A review of antibody Fv mutations against a DUF2533 domain-containing protein

The starting design was an antibody Fv modelled against a DUF2533 domain-containing protein from Bacillales, whose sequence here may be one domain of the protein. Every structure and binding effect described was calculated, and none was measured.

Target sequence: MRILPTVYKAKSEIARLEKYVFLAESYGEQTLEKQIIKHYAYIGSISKTVAHLNEKRANEGLAPIELSYAKEVIQSKPADALHRMVRTRYRQKMRHLQY

Starting design: VH: EVHLQQSGPELVKPGASVKMSCKTSGYTFTAGNMHWMKQSHGKSLEWIGGILPSQSLTTYNQKFKVRATLTVGRSSSTAYMDLRSLTSEDSAVYYCVRIGKSLFVIEDVWGAGTTVTVSS VL: DIVLTQSPGSLTVSLGQRATISCRASESVLFYGINYLHWYQQKPGQSPKLLIYRGSNLEFGIPARFNGSGSGTDFALTINPVEADDVATYFCQQTTNSPRTFGGGTKLEIK

Modelled complex:
Amino acid sequence: MRILPTVYKAKSEIARLEKYVFLAESYGEQTLEKQIIKHYAYIGSISKTVAHLNEKRANEGLAPIELSYAKEVIQSKPADALHRMVRTRYRQKMRHLQY
Amino acid sequence: EVHLQQSGPELVKPGASVKMSCKTSGYTFTAGNMHWMKQSHGKSLEWIGGILPSQSLTTYNQKFKVRATLTVGRSSSTAYMDLRSLTSEDSAVYYCVRIGKSLFVIEDVWGAGTTVTVSS
Amino acid sequence: DIVLTQSPGSLTVSLGQRATISCRASESVLFYGINYLHWYQQKPGQSPKLLIYRGSNLEFGIPARFNGSGSGTDFALTINPVEADDVATYFCQQTTNSPRTFGGGTKLEIK
């Protein structure tokens, strides 16, 4: 459950989310790494992202990708602003889960 | 009423640069994203890029990224495109297009276009 | 880049007949349940005008005789009945993937 932020913090979050949406909707899928990043932005779960991409890849006769590879791509040095934003989300999610 | 007023025609020599404008009215300038399209004579349209005006964030078609620069003047509610190193292949009509931020309906408003003619 | 191939390149029909314009995408434009495939009309000397957005949704103010259909990679714009005011070039556009791309256009003429 989220606590309602102060107005200043709410304005900052609105600006951050506008940037996020603009970047995601403008993001290309020319490489597998970009596909992982973009679809993770839309799905929010790496395992579901891998499942989705592997469905598409099977229809194209391509080898499936492994969950560990997708995690590596997300956590790698950010290639662009969207990559950085989704890596931050992934790291925050992993800290919250506390293995 | 949303309106996009584009700057007038440009006649330039090869190698020159042109900066065209798109002045908006009838909405809060930062409430919509601005995109630019190229249409060569008798051909289809090509997307050049887009800009998020509140933060001046840009995205480009890689084909144009080296030679095109999108900017905004927020106080004047005007979007700009600077196109550099022009050749005859850049002779075209260039449109600005405002796409609203409605999450559920595409709203686009097109300018009338700026004709650029590159002649030797 | 997603390549959009329109057919035919030009089309001549009689008033009152049906015109069908095809757009085929090199990759699916269906993205999380939505087809980001749009249709534009461009009359000579004018800027493009949106007719159909997201595959089949009629833009405000566009007559119901314009209809968009299809999903994934295969789309069609149908005009029925064709009226004199419909003389124009028609383009499909995808916005699923960057860069945004357009079809090559279909010129509609009346006999």
């Amino acid at each position: 459950m989220r606590i309602l932020p102060t107005v200043y913090k709410a304005k900052s979050e609105i600006a951050r989310l506008e940037k996020y949406v603009f970047l995601a909707e403008s993001y290309g899928e020319q490489t597998l790494e970009k596909q992982i990043i973009k679809h993770y932005a839309y799905i929010g779960s790496i395992s579901k992202t891998v499942a989705h991409l592997n469905e598409k890849r099977a229809n194209e006769g391509l080898a499936p990708i492994e969950l560990s590879y997708a995690k590596e791509v997300i956590q790698s040095k950010p290639a662009d602003a969207l990559h950085r934003m989704v890596r931050t989300r992934y790291r925050q999610k992993m800290r919250h889960l506390q293995y | 009423e949303v309106h996009l007023q584009q700057s007038g025609p440009e006649l330039v020599k090869p190698g020159a640069s042109v900066k065209m404008s798109c002045k908006t009215s009838g909405y809060t300038f930062t409430a919509g994203n601005m995109h630019w399209m190229k249409q060569s004579h008798g051909k289809s349209l090509e997307w050049i890029g887009g800009i998020l005006p509140s933060q001046s964030l840009t995205t480009y078609n890689q084909k144009f990224k080296v030679r095109a620069t999108l900017t905004v003047g927020r106080s004047s509610s005007t979007a700009y495109m600077d196109l550099r190193s022009l050749t005859s292949e850049d002779s075209a009509v260039y449109y600005c297009v405002r796409i609203g931020k409605s999450l559920f309906v595409i709203e686009d408003v097109w300018g009338a276009g700026t004709t650029v003619t590159v002649s030797s | 880049d997603i390549v959009l191939t329109q057919s035919p390149g030009s089309l001549t029909v009689s008033l009152g007949q049906r015109a069908t314009i095809s757009c085929r995408a090199s990759e699916s434009v269906l993205f999380y349940g939505i087809n980001y495939l749009h249709w534009y009309q461009q009359k000579p000397g004018q800027s493009p005008k949106l007719l159909i957005y997201r595959g089949s949704n009629l833009e405000f103010g566009i007559p119901a005789r314009f209809n968009g259909s299809g999903s994934g990679t295969d789309f069609a714009l149908t005009i029925n009945p064709v009226e004199a005011d419909d003389v124009a070039t028609y383009f499909c556009q995808q916005t699923t993937n960057s860069p945004r791309t357009f079809g090559g256009g279909t010129k509609l003429e009346i006999k």

Binder residues are marked VH or VL and numbered sequentially along each chain, not by an antibody scheme. Unmarked residues belong to the target.

The Fv sat across two helices and an adjoining loop. On the first helix, VH Asn33, VH Leu52, VH Leu57 and VH Thr59 gathered around Phe22, while VH Gln55 hydrogen-bonded to the Ala15 backbone and VH Lys101 formed a salt bridge with Glu18. On the second, VL Phe31 and VL Tyr32 lay against Lys38, His39, Tyr42 and Ile43. CDR-L3 made hydrogen bonds to Ser26, Gln30 and Lys38. This design was the running best until a variant displaced it.

Step 1. The combination VH Leu57Gln/VL Phe31Trp/VL Tyr32Met touched both helices. VH Leu57 had rested on Lys19 and Phe22, and VL Phe31 on Lys38, His39 and Tyr42. VL Tyr32 had hydrogen-bonded to His39 and lain against it, Tyr42 and Ile43. Predicted binding was greatly reduced, and the variant could not be placed reliably. Methionine lacks tyrosine's ring and hydroxyl, and tryptophan needs more room than phenylalanine, but no single mutation could be blamed.

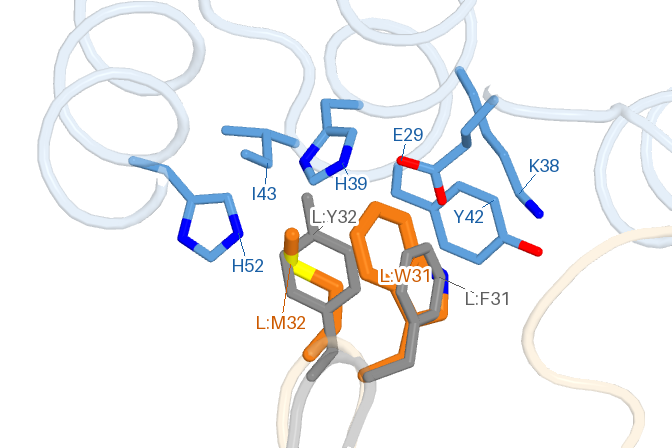
VL Phe31Trp/VL Tyr32Met near Lys38, His39, Tyr42 and Ile43, with old side chains in gray, new ones in orange and target residues in blue. Only one of the repeated predictions is pictured each time, with dashes for its possible hydrogen bonds; a bond that most other predictions lack is treated as absent in the text.

Step 2. In VH Asn33Phe/VH Ile51Met/VL Asn97His, the asparagine in VH had packed against Phe22, the isoleucine had only grazed that ring, and the asparagine in VL had brushed Glu29 and Lys38. The variant showed reduced predicted binding and was set aside. VH Phe33 spread across Glu18, Val21 and Phe22, VH Met51 stayed peripheral, and VL His97 hydrogen-bonded to Glu29. Packing was also gained on Lys19 and Tyr42, while the VL Ser98 backbone lost its bond to Gln30. That loss may have mattered, but the contacts offered no clear explanation.

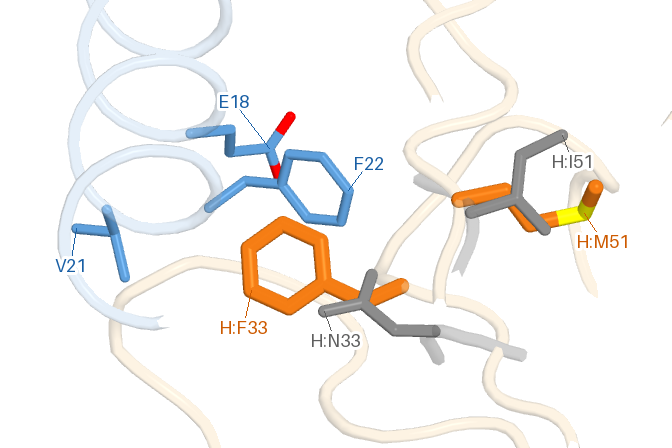
VH Asn33Phe/VH Ile51Met beside Glu18, Val21 and Phe22.

Step 3. VH Gln55Ala/VH Leu57Met/VL Tyr32Phe replaced the glutamine bonded to the Ala15 backbone, the leucine on Lys19 and Phe22, and the tyrosine bonded to His39. A large reduction in predicted binding followed, with no dependable model of the complex. Two hydrogen-bonding groups had gone at once. The tyrosine hydroxyl was a plausible loss, since histidine suits a polar partner, but it was not tested separately.

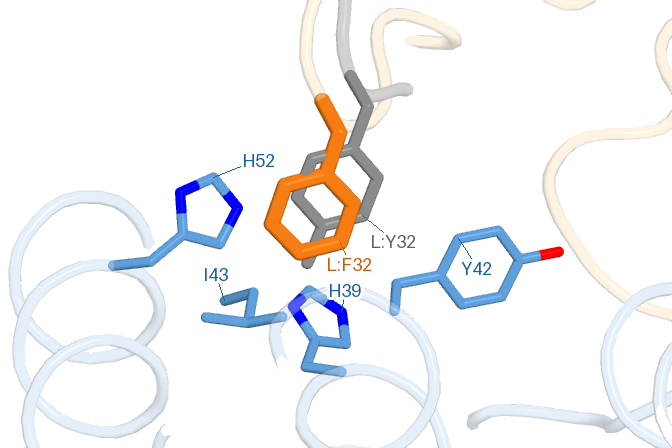
VL Tyr32Phe with His39, Tyr42, Ile43 and His52.

Step 4. VH Leu52Trp was made alone, at a CDR-H2 position that had packed against Phe22. It sharply reduced predicted binding and left the docking uncertain. With several binder residues already surrounding Phe22, there was probably no room for an indole where leucine had fitted.

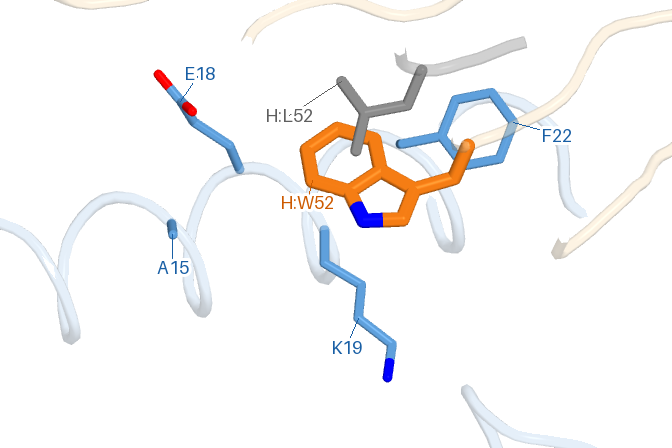
VH Leu52Trp among Ala15, Glu18, Lys19 and Phe22.

Step 5. VH Leu57Ala/VH Thr58Ser/VL Phe31Tyr shortened the leucine on Lys19 and Phe22, trimmed a threonine at the fringe of Phe22, and added a hydroxyl to the ring on Lys38, His39 and Tyr42. Predicted binding was much reduced. No trustworthy arrangement emerged, so the contacts could not show whether one mutation or the combination was responsible.

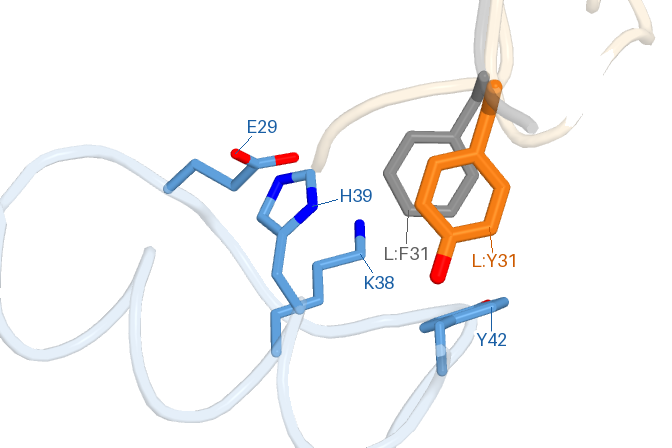
VL Phe31Tyr, laid onto the earlier design's pose, with Glu29, Lys38, His39 and Tyr42.

Step 6. VH Thr58Leu/VH Lys101Tyr/VL Ser98Ala altered the same outlying threonine, the lysine paired with Glu18, and the serine that bonded to the Ser26 backbone and, through its own backbone, to Gln30. Here predicted binding was reduced, and the placement was again unreliable. Removing a positive charge from beside a helix bearing Glu18 and Glu25 could have been costly, although the other mutations may have contributed.

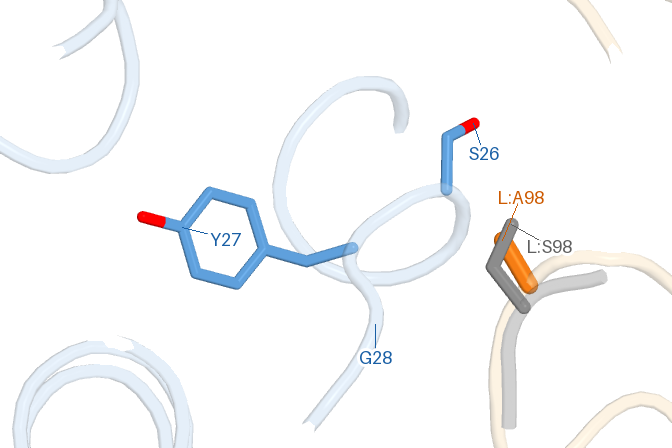
VL Ser98Ala next to Ser26, Tyr27 and Gly28.

Step 7. VH Leu52Gln/VH Leu57Glu/VL Asn97Ser exchanged two leucines on Phe22, the second also touching Lys19, and the asparagine lying loosely by Glu29 and Lys38. The result was heavily reduced predicted binding, without a well-defined complex. Glutamate might in principle pair with Lys19, but surrounding a phenyl ring with polar and charged groups probably sacrificed hydrophobic burial. The three effects could not be separated.

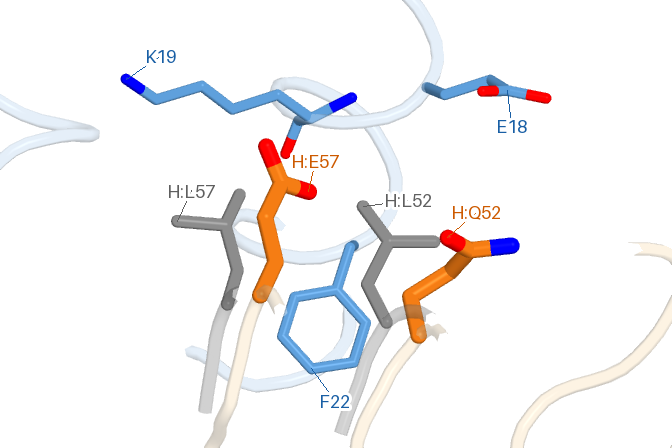
VH Leu52Gln/VH Leu57Glu, superimposed on the earlier design's pose, with Glu18, Lys19 and Phe22.

Step 8. The single mutation VH Ile51Phe enlarged a residue that had made only glancing contact with Phe22. Predicted binding was strongly reduced, and the Fv found no convincing position. So little direct contact could hardly account for this. The isoleucine more likely supported CDR-H2 from within, where a rigid ring could have displaced the neighbours that met the target.

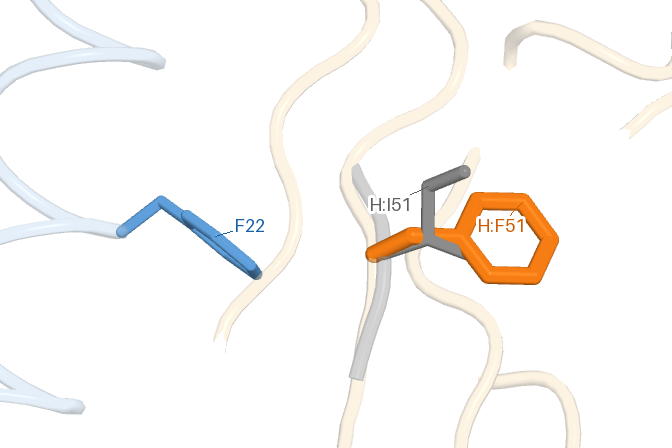
VH Ile51Phe and the target's Phe22.

Step 9. VL Ser98Gly removed the CDR-L3 side chain at a position that had hydrogen-bonded to the Ser26 backbone and used its own backbone to reach Gln30. This improved predicted binding, and the variant became the running best. VL Gly98 made backbone-to-backbone hydrogen bonds with Ser26 and Tyr27 and kept the Gln30 bond. VL Asp1 gained a bond to Gln30, VL Asn97 gained one to Glu29, and VH Leu57 reached Leu23. Glycine's small size and flexibility probably let CDR-L3 settle more closely along the target's main chain.

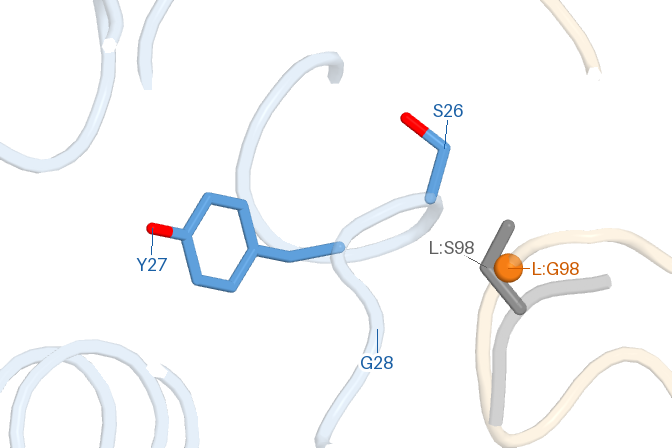
VL Ser98Gly alongside Ser26, Tyr27 and Gly28.

Step 10. VH Gln55Ser shortened the side chain that had reached the Ala15 backbone. Predicted binding was essentially unchanged, and the running best stood. VH Ser55 merely skimmed Lys19, VH Leu52 gained packing on that lysine, and VL Gly98 lost its bond with Ser26. The Ala15 bond thus appeared dispensable, perhaps because water can satisfy such groups at the edge of an interface.

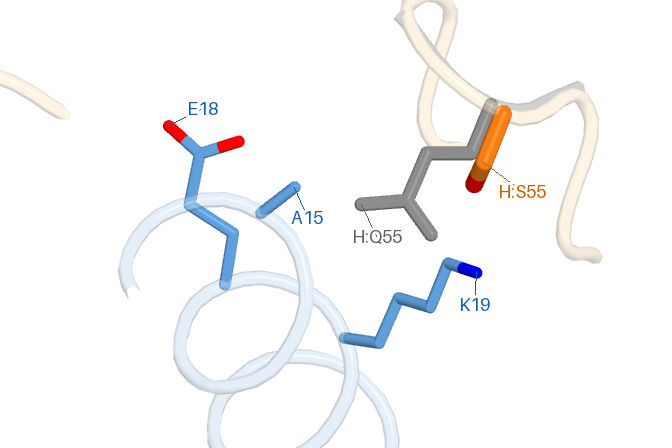
VH Gln55Ser near Ala15, Glu18 and Lys19.

Step 11. VH Asn33Glu/VH Gln55Ser/VH Leu57Ala changed the asparagine on Phe22, the glutamine bonded to Ala15, and the leucine now touching Lys19, Phe22 and Leu23. Together they gave improved predicted binding, and all three were carried forward. VH Glu33 still lay on Phe22, though close to the like-charged Glu25. VH Ala57 kept Lys19 and Phe22 but lost Leu23, VH Ser55 scarcely met Lys19, and VH Leu52 added packing there. Shorter side chains may have let CDR-H2 sit more comfortably, but the contacts did not clearly explain the gain, and no mutation could take sole credit. Alanine at VH 57 was evidently acceptable in this setting, despite step 5.

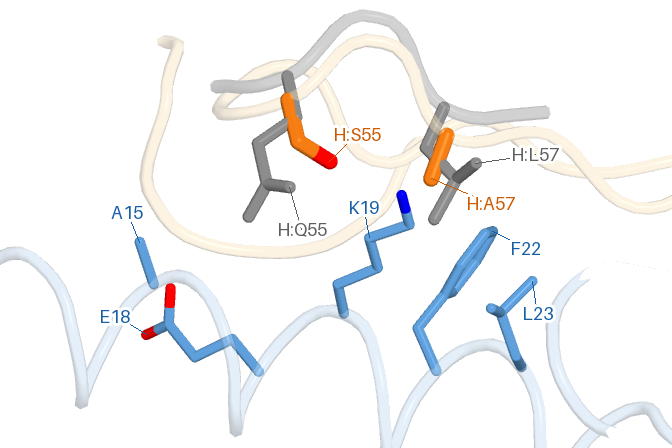
VH Leu57Ala/VH Gln55Ser with Ala15, Glu18, Lys19, Phe22 and Leu23.

Step 12. VL Val29Leu lengthened a CDR-L1 residue that had no persistent contact with the target. It left predicted binding about unchanged and was not kept. The leucine did not engage the target either, and the loop apparently absorbed the extra carbon.

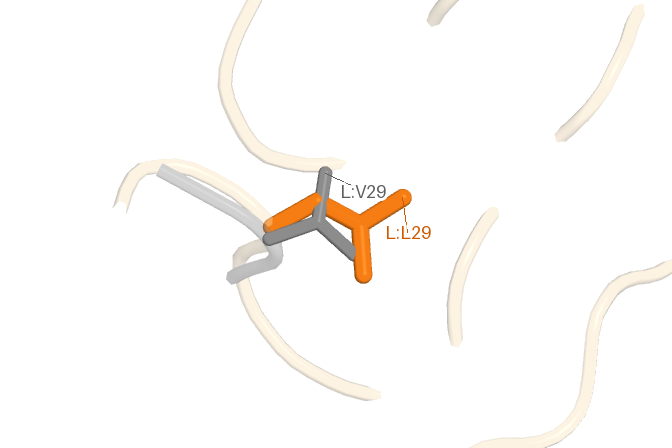
VL Val29Leu, with no target residue near enough to be drawn.

Step 13. VL Phe31Tyr/VL Gly98Asn/VL Arg100Tyr replaced the ring on Lys38, His39 and Tyr42, the glycine bonded to Ser26, Tyr27 and Gln30, and an arginine just touching Ser26. Overall, predicted binding was much the same, so the running best remained. VL Tyr31 kept its packing and added hydrogen bonds to Glu29 and His39. VL Asn98 bonded to all three of glycine's partners and leaned on Tyr27. VL Tyr100 lay on Ser26 and bonded to the Glu25 backbone. VH Thr59 gained bonds to Ser26, while VL Asp1 lost Gln30. The new bonds may only have repaid the cost of taking polar groups out of water, or one mutation's gain may have offset another's loss.

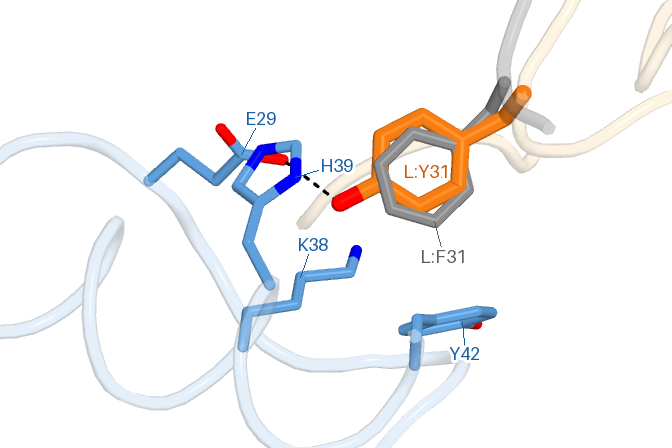
VL Phe31Tyr with Glu29, Lys38, His39 and Tyr42.

Step 14. VH Gly50Asn/VL Thr96Tyr/VL Pro99Leu changed a glycine at the margin of Phe22, a threonine whose backbone bonded to Lys38, and a proline in light contact with Gln30. Predicted binding was severely reduced. The Fv shifted, VL Tyr96 bonded to Glu29 in place of Lys38, VH Asn50 had no lasting contact, and VL Leu99 stayed marginal. VH Leu52 came away from Glu18 and Lys19. New contacts from VH Lys101 to Phe22 and from VL Tyr36 to Glu25 and Tyr42 did not compensate, nor did the separation of VH Glu33 from Glu25. Added bulk, together with the loss of glycine and proline, probably reshaped the loops.

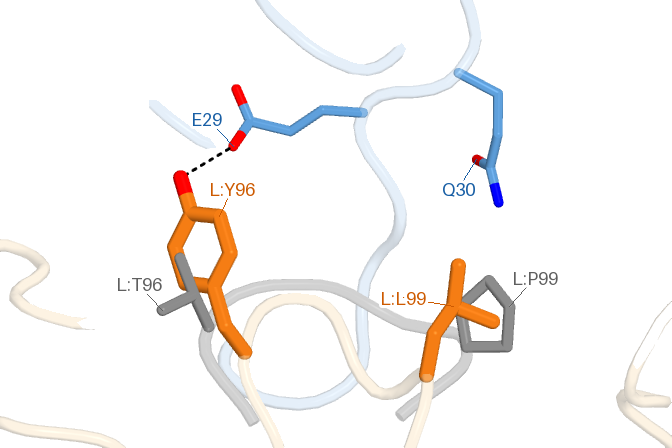
VL Thr96Tyr/VL Pro99Leu beside Glu29 and Gln30.

Step 15. VH Gly100Ala added a methyl group at a CDR-H3 position with no regular target contact. With predicted binding effectively unchanged, the running best was retained. The alanine also stayed clear of the target and seemed simply to be tolerated.

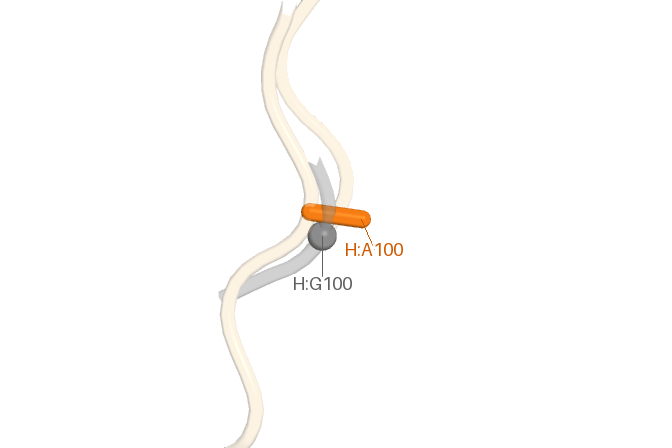
VH Gly100Ala, with no target residue within drawing range.

Step 16. VH Gly100Ala/VL Arg100Phe paired that same mutation away from the interface with replacement of the arginine that grazed Ser26. Predicted binding was improved, and both were kept. VH Ala100 still touched nothing steadily, whereas VL Phe100 packed against Glu25 and Ser26, and VH Thr59 gained a hydrogen bond to Ser26. Since the alanine alone had been neutral, the phenylalanine was the likely source, its ring covering a part of the helix that arginine had hardly used. Tyrosine had also reached Ser26 in step 13, where two accompanying mutations obscured its effect.

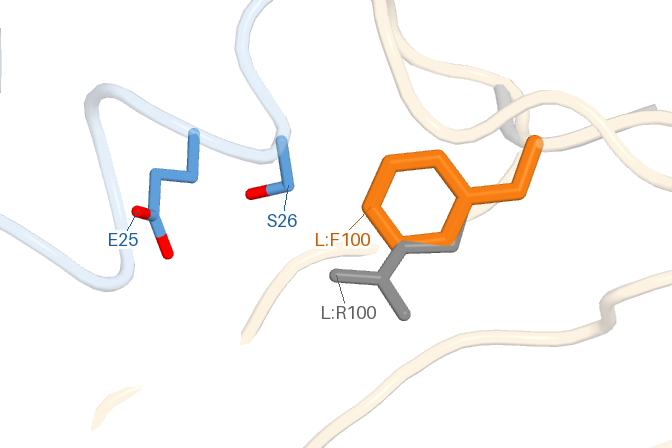
VL Arg100Phe against Glu25 and Ser26.

The step 16 variant was the best overall, with a confidently modelled interface and predicted binding greatly improved over the start. It carried VH Asn33Glu/VH Gln55Ser/VH Leu57Ala/VH Gly100Ala/VL Ser98Gly/VL Arg100Phe. In this model, VH Lys101 formed its salt bridge with Glu25 instead of Glu18.

Final design: VH: EVHLQQSGPELVKPGASVKMSCKTSGYTFTAGEMHWMKQSHGKSLEWIGGILPSSSATTYNQKFKVRATLTVGRSSSTAYMDLRSLTSEDSAVYYCVRIAKSLFVIEDVWGAGTTVTVSS VL: DIVLTQSPGSLTVSLGQRATISCRASESVLFYGINYLHWYQQKPGQSPKLLIYRGSNLEFGIPARFNGSGSGTDFALTINPVEADDVATYFCQQTTNGPFTFGGGTKLEIK

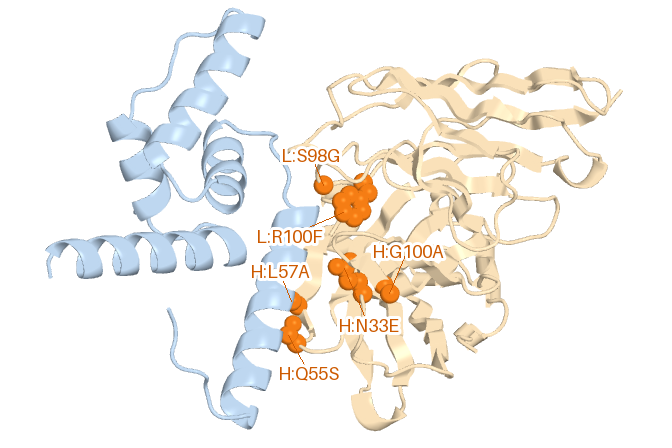
The whole final complex, with the target in pale blue, the binder in pale orange and the side chains that differ from the start as orange spheres.

On the first helix, the predictions favored a compact enclosure of Phe22 and Lys19, with leucine at VH 52, alanine sufficing at VH 57, and threonine at VH 59 bonding to Ser26. Phenylalanine at VL 100 suited the surface of Glu25 and Ser26, and lysine at VH 101 complemented the helix's glutamates. VH Glu33 was accepted, but its nearness to Glu25 remained a possible weakness. From Ser26 to Gln30, the models favored main-chain hydrogen bonding, helped by glycine at VL 98, with VL Asn97 bonding to Glu29 and Lys38. On the second helix, the better designs kept phenylalanine at VL 31, where tyrosine also seemed tolerable, the VL Tyr32 bond to His39, and the VL Thr96 backbone bond to Lys38.

The clearest things to avoid were large aromatics at VH 51 and VH 52, each of which greatly reduced predicted binding alone. Combined mutations argued more tentatively against polar replacements for VH Leu52 and VH Leu57, loss of VL Tyr32 or VH Lys101, and added bulk at VH 50, VL 96 and VL 99. Across the site, the predictions favored close fit, and extra contacts alone did not ensure a gain.